# A minibinder for a CinA C-terminal domain: strand edge and helix face

The target, from a CinA C-terminal domain-containing protein of Chloroflexota: MEVEKIAEILSANGKTVSVAEADTAGLIGYMLGSVPGSSKYFPGGVIAYTGGLKEKVLGVADDVAPTHGTVSSEMAIGMAKGVRELTGTDYAVSTTGVTGPAAGRSGLPIGTFWIGLSVKGGQDTAIEIHLEGDRDACKRGAAQMALDLLGTELGG

The starting binder, 64 residues long: MGKARVRIVTSKNPSSTLDVTVTPKNVDKILEELEAKGVDPDAVALFRRFRPFIRALLEFLAER

The predicted pose of the binder on its target:
């Protein structure tokens, strides 16, 4: 779903969305904020790029990273729920993944992402996807897929 | 080409995950097969709900 359509739906229904980003580094927030009038539906989010911020700022339980890893369904859900509660929004999306050029400590393939969605009064969802391309392509792809996940929830 | 593996987990039923590999040719047929086999209705419901997302992922991968 195009970001302009997401903005239209959220604005028309008086609904709000926040973001929790790791390797996407603010790209989801940029896309949501790029539409004129975005402050109506997008109060903000958190970039939890380095260790400890997922726990300290987003309130993800301390045992999630050591038990499941930072690239996991549990982390993606924890990040999305954490930012939704922190900002008081109706929806939140999150991303956590492996962009390279090194596979990092996870051992997961480059391009592995978990995309999270948290819905106020509803259920939380995480989806594992596998993207291709270089570091920049993975970051941009993950950000677009987070918007597509939000779009699916909104009617799409 | 145009092949995607997707794993879906929800907070309501964390033990009832969807883990599928789809192509543009089979994405609609998988749903019919799951329904016909009487497989876990929660997994069928997840696939039906997230089919637009799965199609978007397939299209994104095909462009690259």
């Amino acid at each position: 779903m195009e970001v302009e359509k997401i903005a239209e739906i959220l604005s028309a229904n008086g609904k709000t969305v926040s973001v929790a980003e790791a390797d996407t580094a603010g790209l989801i927030g940029y896309m949501l904020g790029s539409v004129p009038g975005s402050s109506k539906y997008f109060p903000g989010g958190v970039i939890a790029y380095t260790g400890g911020l997922k726990e300290k700022v987003l309130g993800v339980a301390d045992d999630v990273a050591p038990t499941h890893g930072t690239v996991s369904s549990e982390m993606a859900i924890g990040m999305a729920k954490g930012v939704r509660e922190l900002t008081g929004t109706d929806y939140a999306v999150s991303t956590t993944g492996v962009t390279g050029p090194a596979a990092g400590r996870s051992g997961l393939p480059i391009g592995t992402f978990w995309i999270g969605l948290s819905v106020k009064g509803g259920q939380d969802t995480a989806i594992e996807i596998h993207l291709e391309g270089d570091r920049d392509a993975c970051k941009r792809g993950a950000a677009q897929m987070a918007l597509d996940l939000l779009g699916t929830e909104l009617g799409g | 080409m145009g092949k995607a593996r997707v794993r879906i987990v929800t907070s309501k039923n964390p033990s009832s995950t969807l883990d599928v590999t789809v192509t543009p040719k089979n994405v609609d047929k998988i749903l019919e097969e799951l329904e016909a086999k009487g497989v876990d209705p929660d997994a069928v419901a997840l696939f039906r709900r997230f089919r637009p997302f799965i199609r978007a992922l397939l299209e994104f991968l095909a462009e690259r």

The site has two parts. The binder's first strand pairs with the target strand running from Asp124 to Glu128. Beside it, the binder's second helix lays Phe50, Phe53, Leu57 and Phe60 across a hydrophobic patch formed by the target's Ile127, Ile129, Leu131, Met145 and Leu149.

Every structure and every statement about binding here comes from computational prediction, not measurement. Swaps are always in the binder, and each mutant is built on the best design so far, the running best.

## The helix face and the paired strand

Next to the running best, still the starting design, the Ser11Ala + Phe53Arg + Phe60Val mutant is predicted to bind far worse. It has no reliable modelled pose. The binder's Phe53 normally sits mid-patch, against the target's Ile127, Ile129, Met145 and Leu149. Arginine would bring a charge into those greasy surroundings, while valine at 60 would cover less of the target's Leu131 and Met145. Either could be responsible.

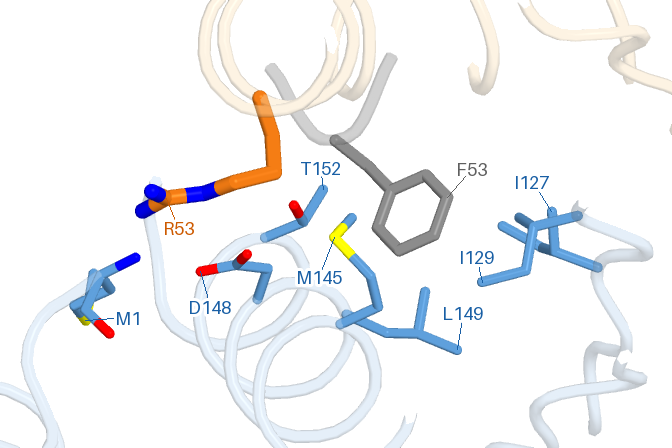
Phe53Arg laid onto the earlier pose, with the old side chain gray, the new one orange, and target residues including Ile127, Met145 and Leu149 blue. Dashes in these pictures mark polar contacts in a single prediction; a bond that most other predictions lack is treated as absent in the text.

The Arg7Val + Lys12Glu + Arg49Phe + Leu57Ile mutant is compared with the running best, and its predicted binding is far worse. Val7 takes up the contacts that belonged to the binder's Val9, with the target's Ser73, Trp114 and Ala126, suggesting that the strand has slipped by two residues. The salt bridges to the target's Glu128 and Glu153 go with the arginines. Glu12 leaves the target's Gln123, and Ile57 no longer reaches its Ile129.

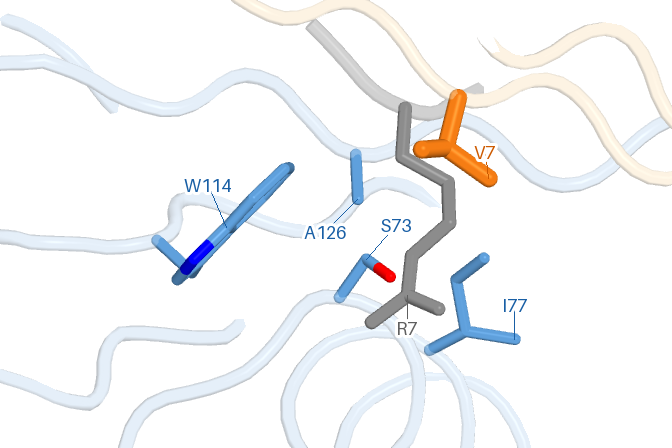
Arg7Val, with the old binder laid onto the new pose, beside the target's Ser73, Trp114 and Ala126.

With Thr10Ser + Phe60Tyr, the modelled association with the target seems to improve. Tyr60 keeps the ring's packing on the target's Leu131, Gly141 and Met145 and adds a hydrogen bond to the Gly141 backbone. A ring tipped with a hydroxyl plausibly suits this spot, where hydrophobic surface meets accessible backbone. Ser10 still hydrogen-bonds to the target's Gln123. The swaps' shares can't be separated, and both carry forward.

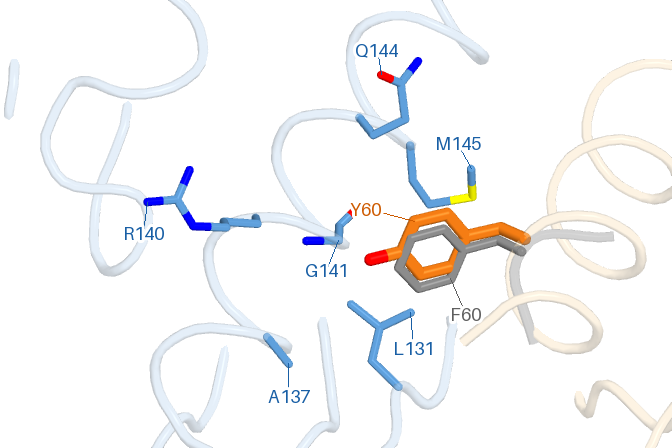
Phe60Tyr among the target's Leu131, Gly141 and Met145.

## The loop after the strand and its neighbors

Against the running best, the Lys12Ala + Leu18Ser + Glu63Arg mutant is expected to bind better. Ala12 rests on the target's Gln123 as the lysine did, and binder positions 18 and 63 make no lasting contact before or after. The binder's Arg5 gains a hydrogen bond to the target's His130, but the contacts don't clearly explain the gain. All three swaps stay.

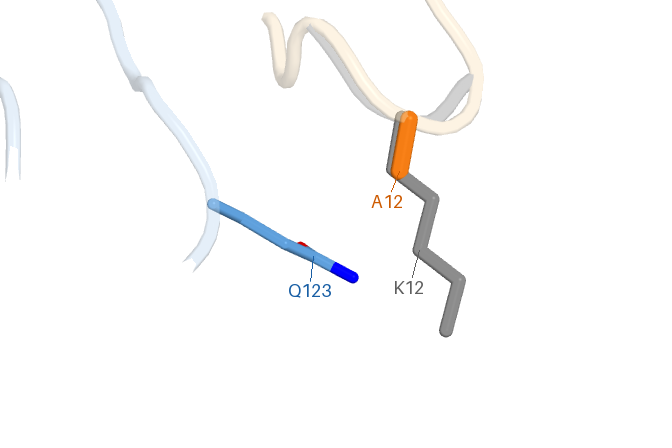
Lys12Ala next to the target's Gln123.

For Val9Thr + Ser11Lys + Phe50Asn, binding is computed to be far worse than for the running best. No dependable pose emerges. Threonine puts a hydroxyl where the binder's Val9 meets the target's Trp114, and lysine puts a long chain where little Ser11 nestles against its Asp124. Asparagine replaces a ring lying on the target's Leu117, Ile127 and Leu149. With three sites disturbed, blame can't be assigned.

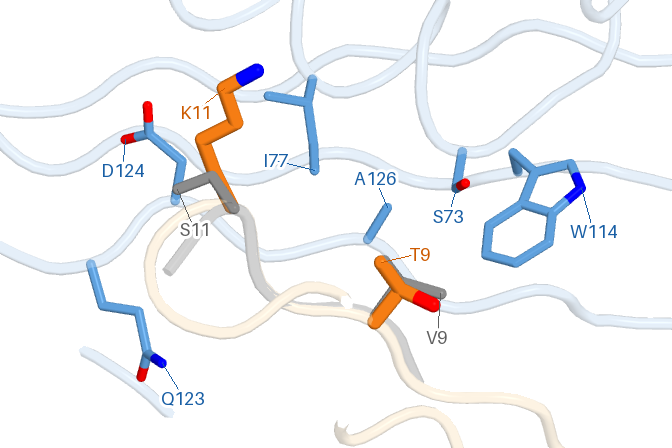
Val9Thr and Ser11Lys near the target's Ser73, Trp114 and Asp124.

With Ser11His + Phe53Met, the predicted association deteriorates sharply. The model can't place this binder with any certainty. Methionine is hydrophobic, but its flexible chain lacks the broad face that the binder's Phe53 spreads from the target's Ile127 to Thr152. Histidine may also be too bulky beside the target's Asp124.

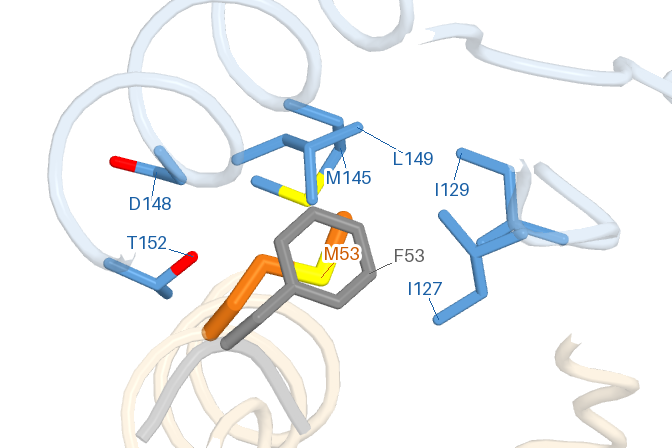
Phe53Met against the target's Ile127, Ile129, Met145 and Leu149.

## The rim of the hydrophobic patch

Next to the running best, the Arg49Lys + Ala56Asn + Leu61Arg mutant is predicted to bind worse. Lys49 keeps the salt bridge to the target's Glu153, and Asn56 still leans on its Asp148. Where Leu61 only grazed the target, Arg61 hydrogen-bonds to the His130 backbone and pairs with Glu132. The contacts don't account for the loss, though exposed polar bonds often earn little because water competes for them.

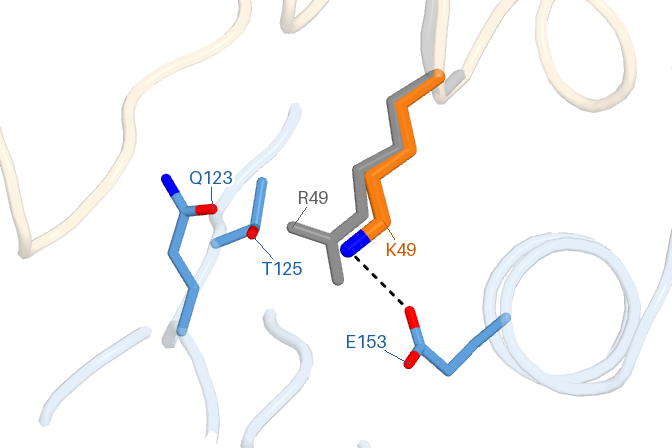
Arg49Lys with the target's Gln123, Thr125 and Glu153.

The Ser11Ala + Glu35Lys + Phe50Ala + Arg64Gln mutant is weighed against the running best, and its predicted binding is about equivalent. Ala11 gives up serine's side-chain hydrogen bond but keeps the backbone bond to the target's Asp124 and packs on its Ile77. Ala50 loses nearly all of the ring's packing, Lys35 makes no lasting contact, and Gln64 only brushes the target. Either the binder's Phe50 is dispensable or another swap offsets its removal. Nothing is kept.

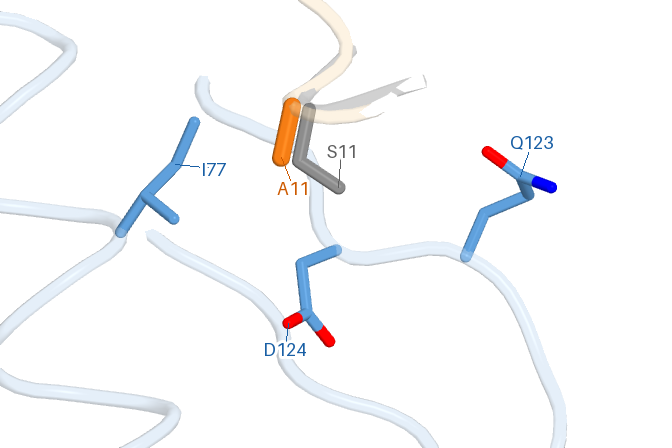
Ser11Ala beside the target's Ile77, Gln123 and Asp124.

## The helix and the strand beside it

With Val6Asn + Phe53Leu + Tyr60Glu + Leu61Arg, the computed association weakens greatly. There is no trustworthy pose to inspect. Leucine offers less surface than the binder's Phe53, and glutamate replaces the Tyr60 ring with a charge beside the target's Leu131 and Met145. These look the likelier causes, since binder positions 6 and 61 were only in glancing contact.

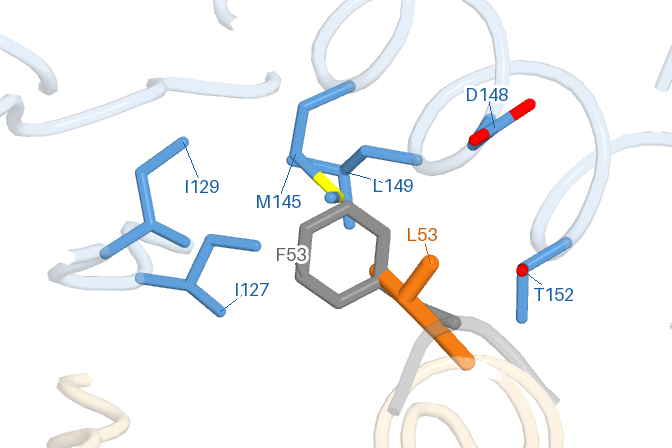
Phe53Leu among the target's Ile127, Ile129, Met145 and Leu149.

Compared with the running best, the Met1Tyr + Ile8Val + Leu61Pro mutant is expected to bind far worse. The binder's previously free first residue now reaches the target's Leu131 and Glu132, and Val8 still packs on its Ile127. Pro61, however, makes no lasting contact, and the binder's Phe50, Phe53 and Tyr60 each lose some of their old packing. Proline lacks the backbone hydrogen a helix needs, so it may distort the helix end.

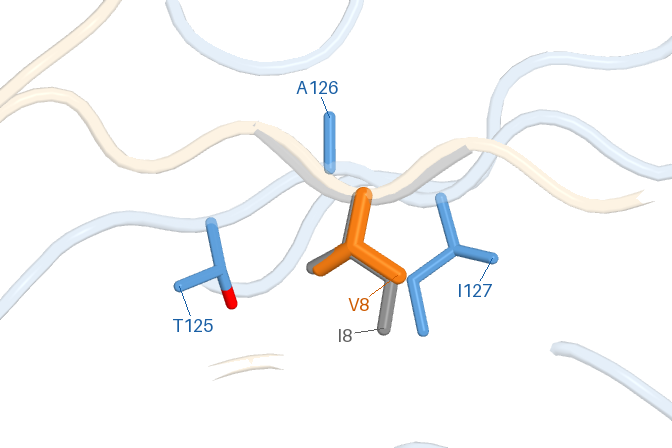
Ile8Val alongside the target's Thr125, Ala126 and Ile127.

For Arg7Glu + Val9Trp + Ala12Leu, predicted binding falls far below that of the running best. The binder finds no convincing placement. Glu7 would face the target's Glu128, setting like charges together, and Trp9 would have to fit against its Ser73 and Trp114 in a space that valine occupied. Either could disrupt the strand pairing. The effect of Leu12, by the target's Gln123, is unknown.

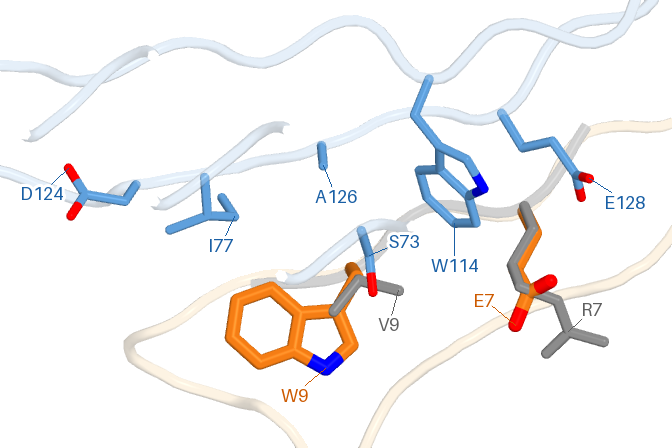
Val9Trp and Arg7Glu near the target's Ser73, Trp114 and Glu128.

## Around the target's Thr125

With Ala12Lys + Phe50Tyr, the modelled association seems to hold. Lys12 touches the target's Gln123 just as alanine does. Tyr50 stays on the target's Ile127 and Leu149, loses Leu117, and hydrogen-bonds to Thr125 and Glu153. The hydroxyl finds partners at this polar border, but the new bonds may only repay the cost of shedding its water. The running best is unchanged.

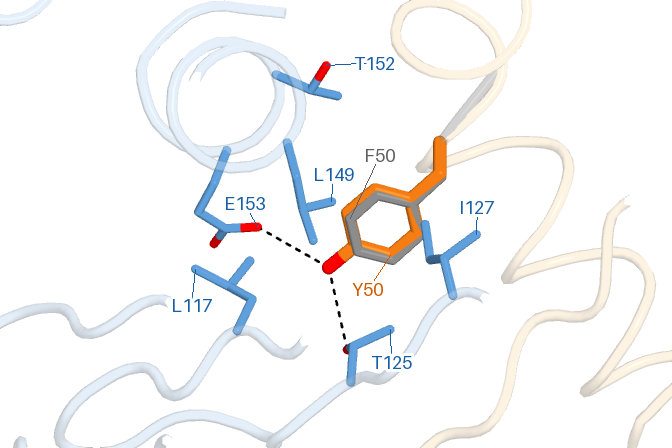
Phe50Tyr among the target's Thr125, Ile127, Leu149 and Glu153.

Next to the running best, the Phe50Gln + Leu57Tyr mutant is predicted to bind far worse. Of the old ring's target partners, Gln50 keeps only Ile127. Tyr57 retains leucine's packing on the target's Ile129 and Met145 and bonds to its His130 backbone, while the binder's Arg5 loses hold of His130. Since an earlier mutant tolerated alanine at 50, crowding at 57 is a reasonable suspect, although glutamine's polarity may also cost something.

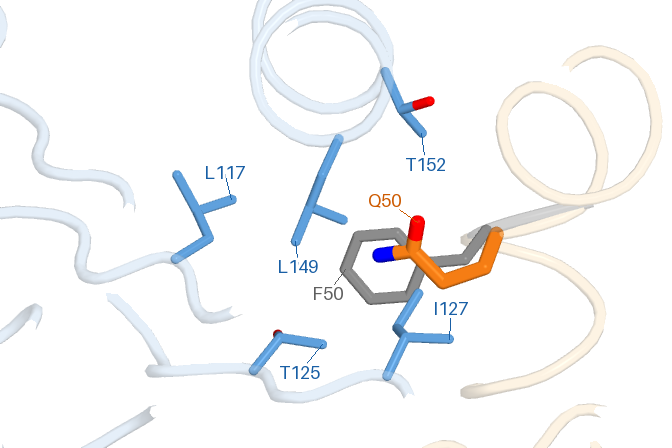
Phe50Gln with the target's Leu117, Ile127 and Leu149.

The Val9Leu + Ser10Thr + Ser11Asp mutant is set against the running best, and its computed binding is worse. Leu9 keeps valine's contacts, and Thr10 trades a hydrogen bond to the target's Gln123 for packing on Gln123 and Thr125. Asp11 preserves serine's bonds but brings a negative charge close to the target's Asp124. That repulsion is the most visible explanation, though it isn't tested alone.

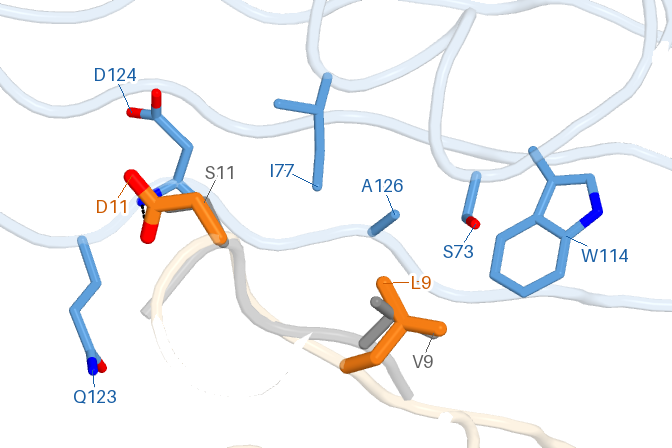
Val9Leu and Ser11Asp near the target's Ser73, Trp114 and Asp124.

## Along the length of the helix

With Phe50His + Leu57Ser, the predicted association falls off steeply. The modelling yields no firm pose. Serine is too short and polar to replace the binder's Leu57 on the target's Ile129 and Met145, and histidine is a more polar ring for the surface around its Ile127 and Leu149. Together they probably leave too little hydrophobic surface on either side of the binder's Phe53.

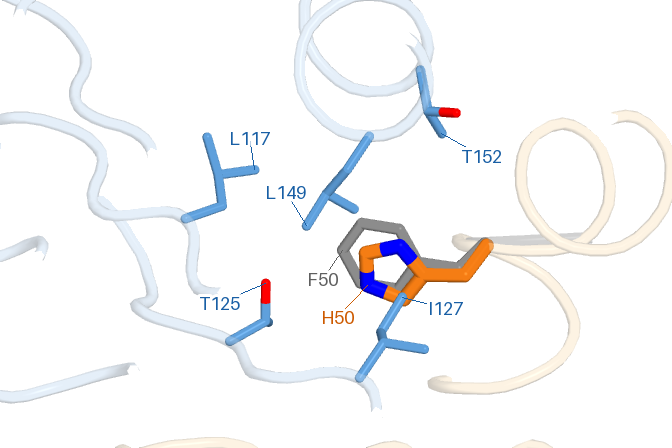
Phe50His beside the target's Leu117, Ile127 and Leu149.

Relative to the running best, the Arg5Ala + Val6Thr + Phe53Leu + Tyr60Ala mutant is expected to bind far worse. Its position on the target is unresolved. Ala5 lacks the arginine side chain that held the target's His130, while binder position 6 had little contact to lose. The rings at 53 and 60, which both cover the target's Met145, are removed together, and that lost packing is the likeliest cause.

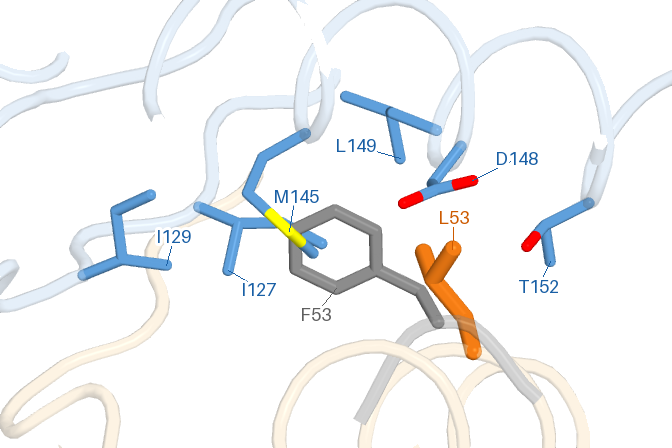
Phe53Leu laid onto the earlier pose, among the target's Ile127, Met145 and Leu149.

For Ser11Ala + Lys29Gly + Ala56Arg + Arg64Gln, binding is predicted to be better than for the running best. Ala11 again packs on the target's Ile77 and keeps its backbone bond to Asp124. Arg56 stays on the target's Asp148 and extends to the target's Met1; a positive charge may suit that acidic neighbor, though no salt bridge appears. Gly29 makes no lasting contact, and Gln64 skims the target's Glu132.

The swaps at 11 and 64 also appeared in the level-pegging mutant with Glu35Lys and Phe50Ala. Keeping Phe50 or adding Arg56 could make the difference, but neither is isolated. All four swaps carry forward.

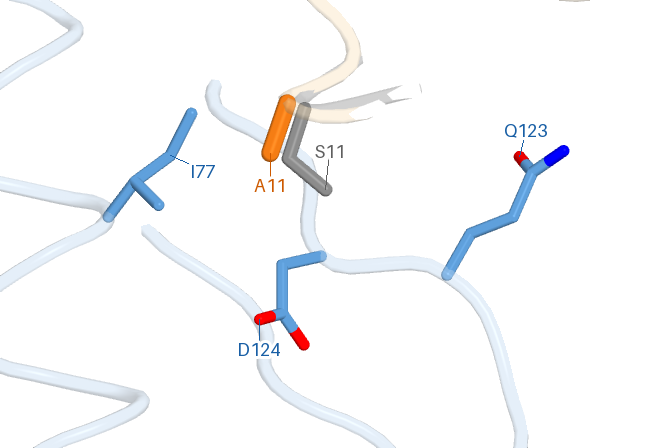
Ser11Ala with the target's Ile77, Gln123 and Asp124.

With Arg7Lys + Phe50Leu + Phe53Ala + Arg56Met, the computed association deteriorates badly. The binder shifts on the target. Ala53 touches only the target's Asp148, while Leu50 picks up Asp148 and Thr152, as if sliding toward the vacancy. Lys7 loses the target's Trp114, Met56 loses contact altogether, and the binder's Arg49 lets go of Glu153. The missing central ring plausibly unseats the helix.

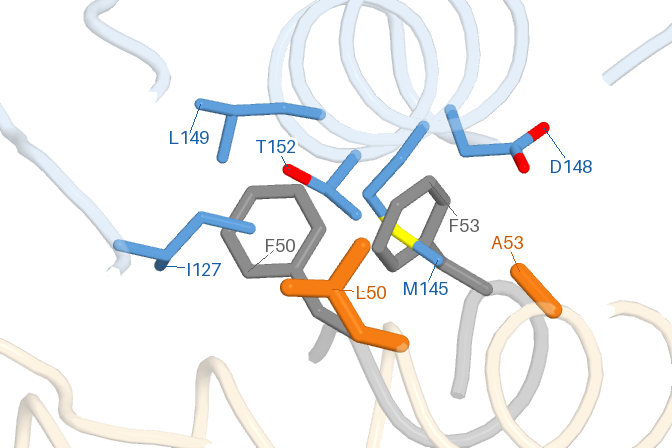
Phe50Leu and Phe53Ala, with the old binder laid onto the new pose, by the target's Ile127, Asp148 and Leu149.

## The whole interface

The best design overall carries Thr10Ser + Ser11Ala + Lys12Ala + Leu18Ser + Lys29Gly + Ala56Arg + Phe60Tyr + Glu63Arg + Arg64Gln. It is predicted to bind far better than the start, with a confidently modelled interface.

Its sequence: MGKARVRIVSAANPSSTSDVTVTPKNVDGILEELEAKGVDPDAVALFRRFRPFIRRLLEYLARQ

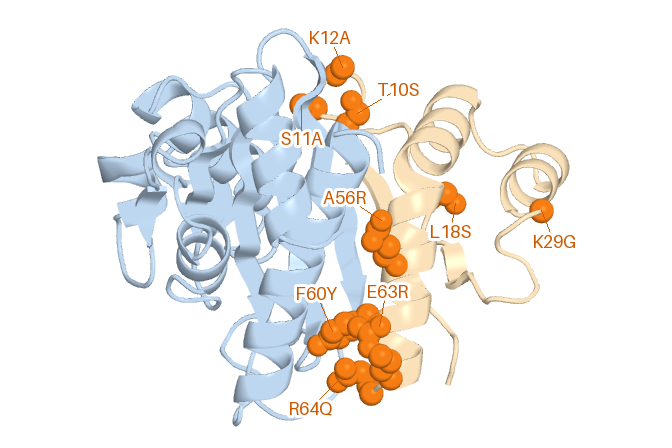
The final complex, with the target pale blue, the binder pale orange, and side chains that differ from the start as orange spheres.

Every mutant combines swaps, so the preferences at single positions are inferences. On the strand side, the predictions favor backbone pairing from binder positions 7, 9 and 11 to the target's Glu128, Ala126 and Asp124. That pairing fares best with arginine at 7 and compact valine at 9, both against the target's Trp114, and a small alanine or serine at 11.

On the helix, they favor phenylalanine at 53 in the middle of the patch, leucine at 57 on the target's Ile129 and Met145, and tyrosine at 60, where it can reach the Gly141 backbone. Every mutant that replaces Phe53 or Leu57 is predicted to bind far worse. Position 50 is more forgiving, accepting phenylalanine, tyrosine and, in one combination, alanine. At the rim, the favored design places arginines at 49 and 56 beside the target's Glu153 and Asp148.

The predictions argue against shrinking or charging the central hydrophobic residues, adding bulk at 9 or 11, placing acids opposite the target's Asp124 or Glu128, and putting proline in the helix. Extra polar bonds at the rim don't reliably help, and the favored designs add them only while keeping the strand pairing and central packing intact.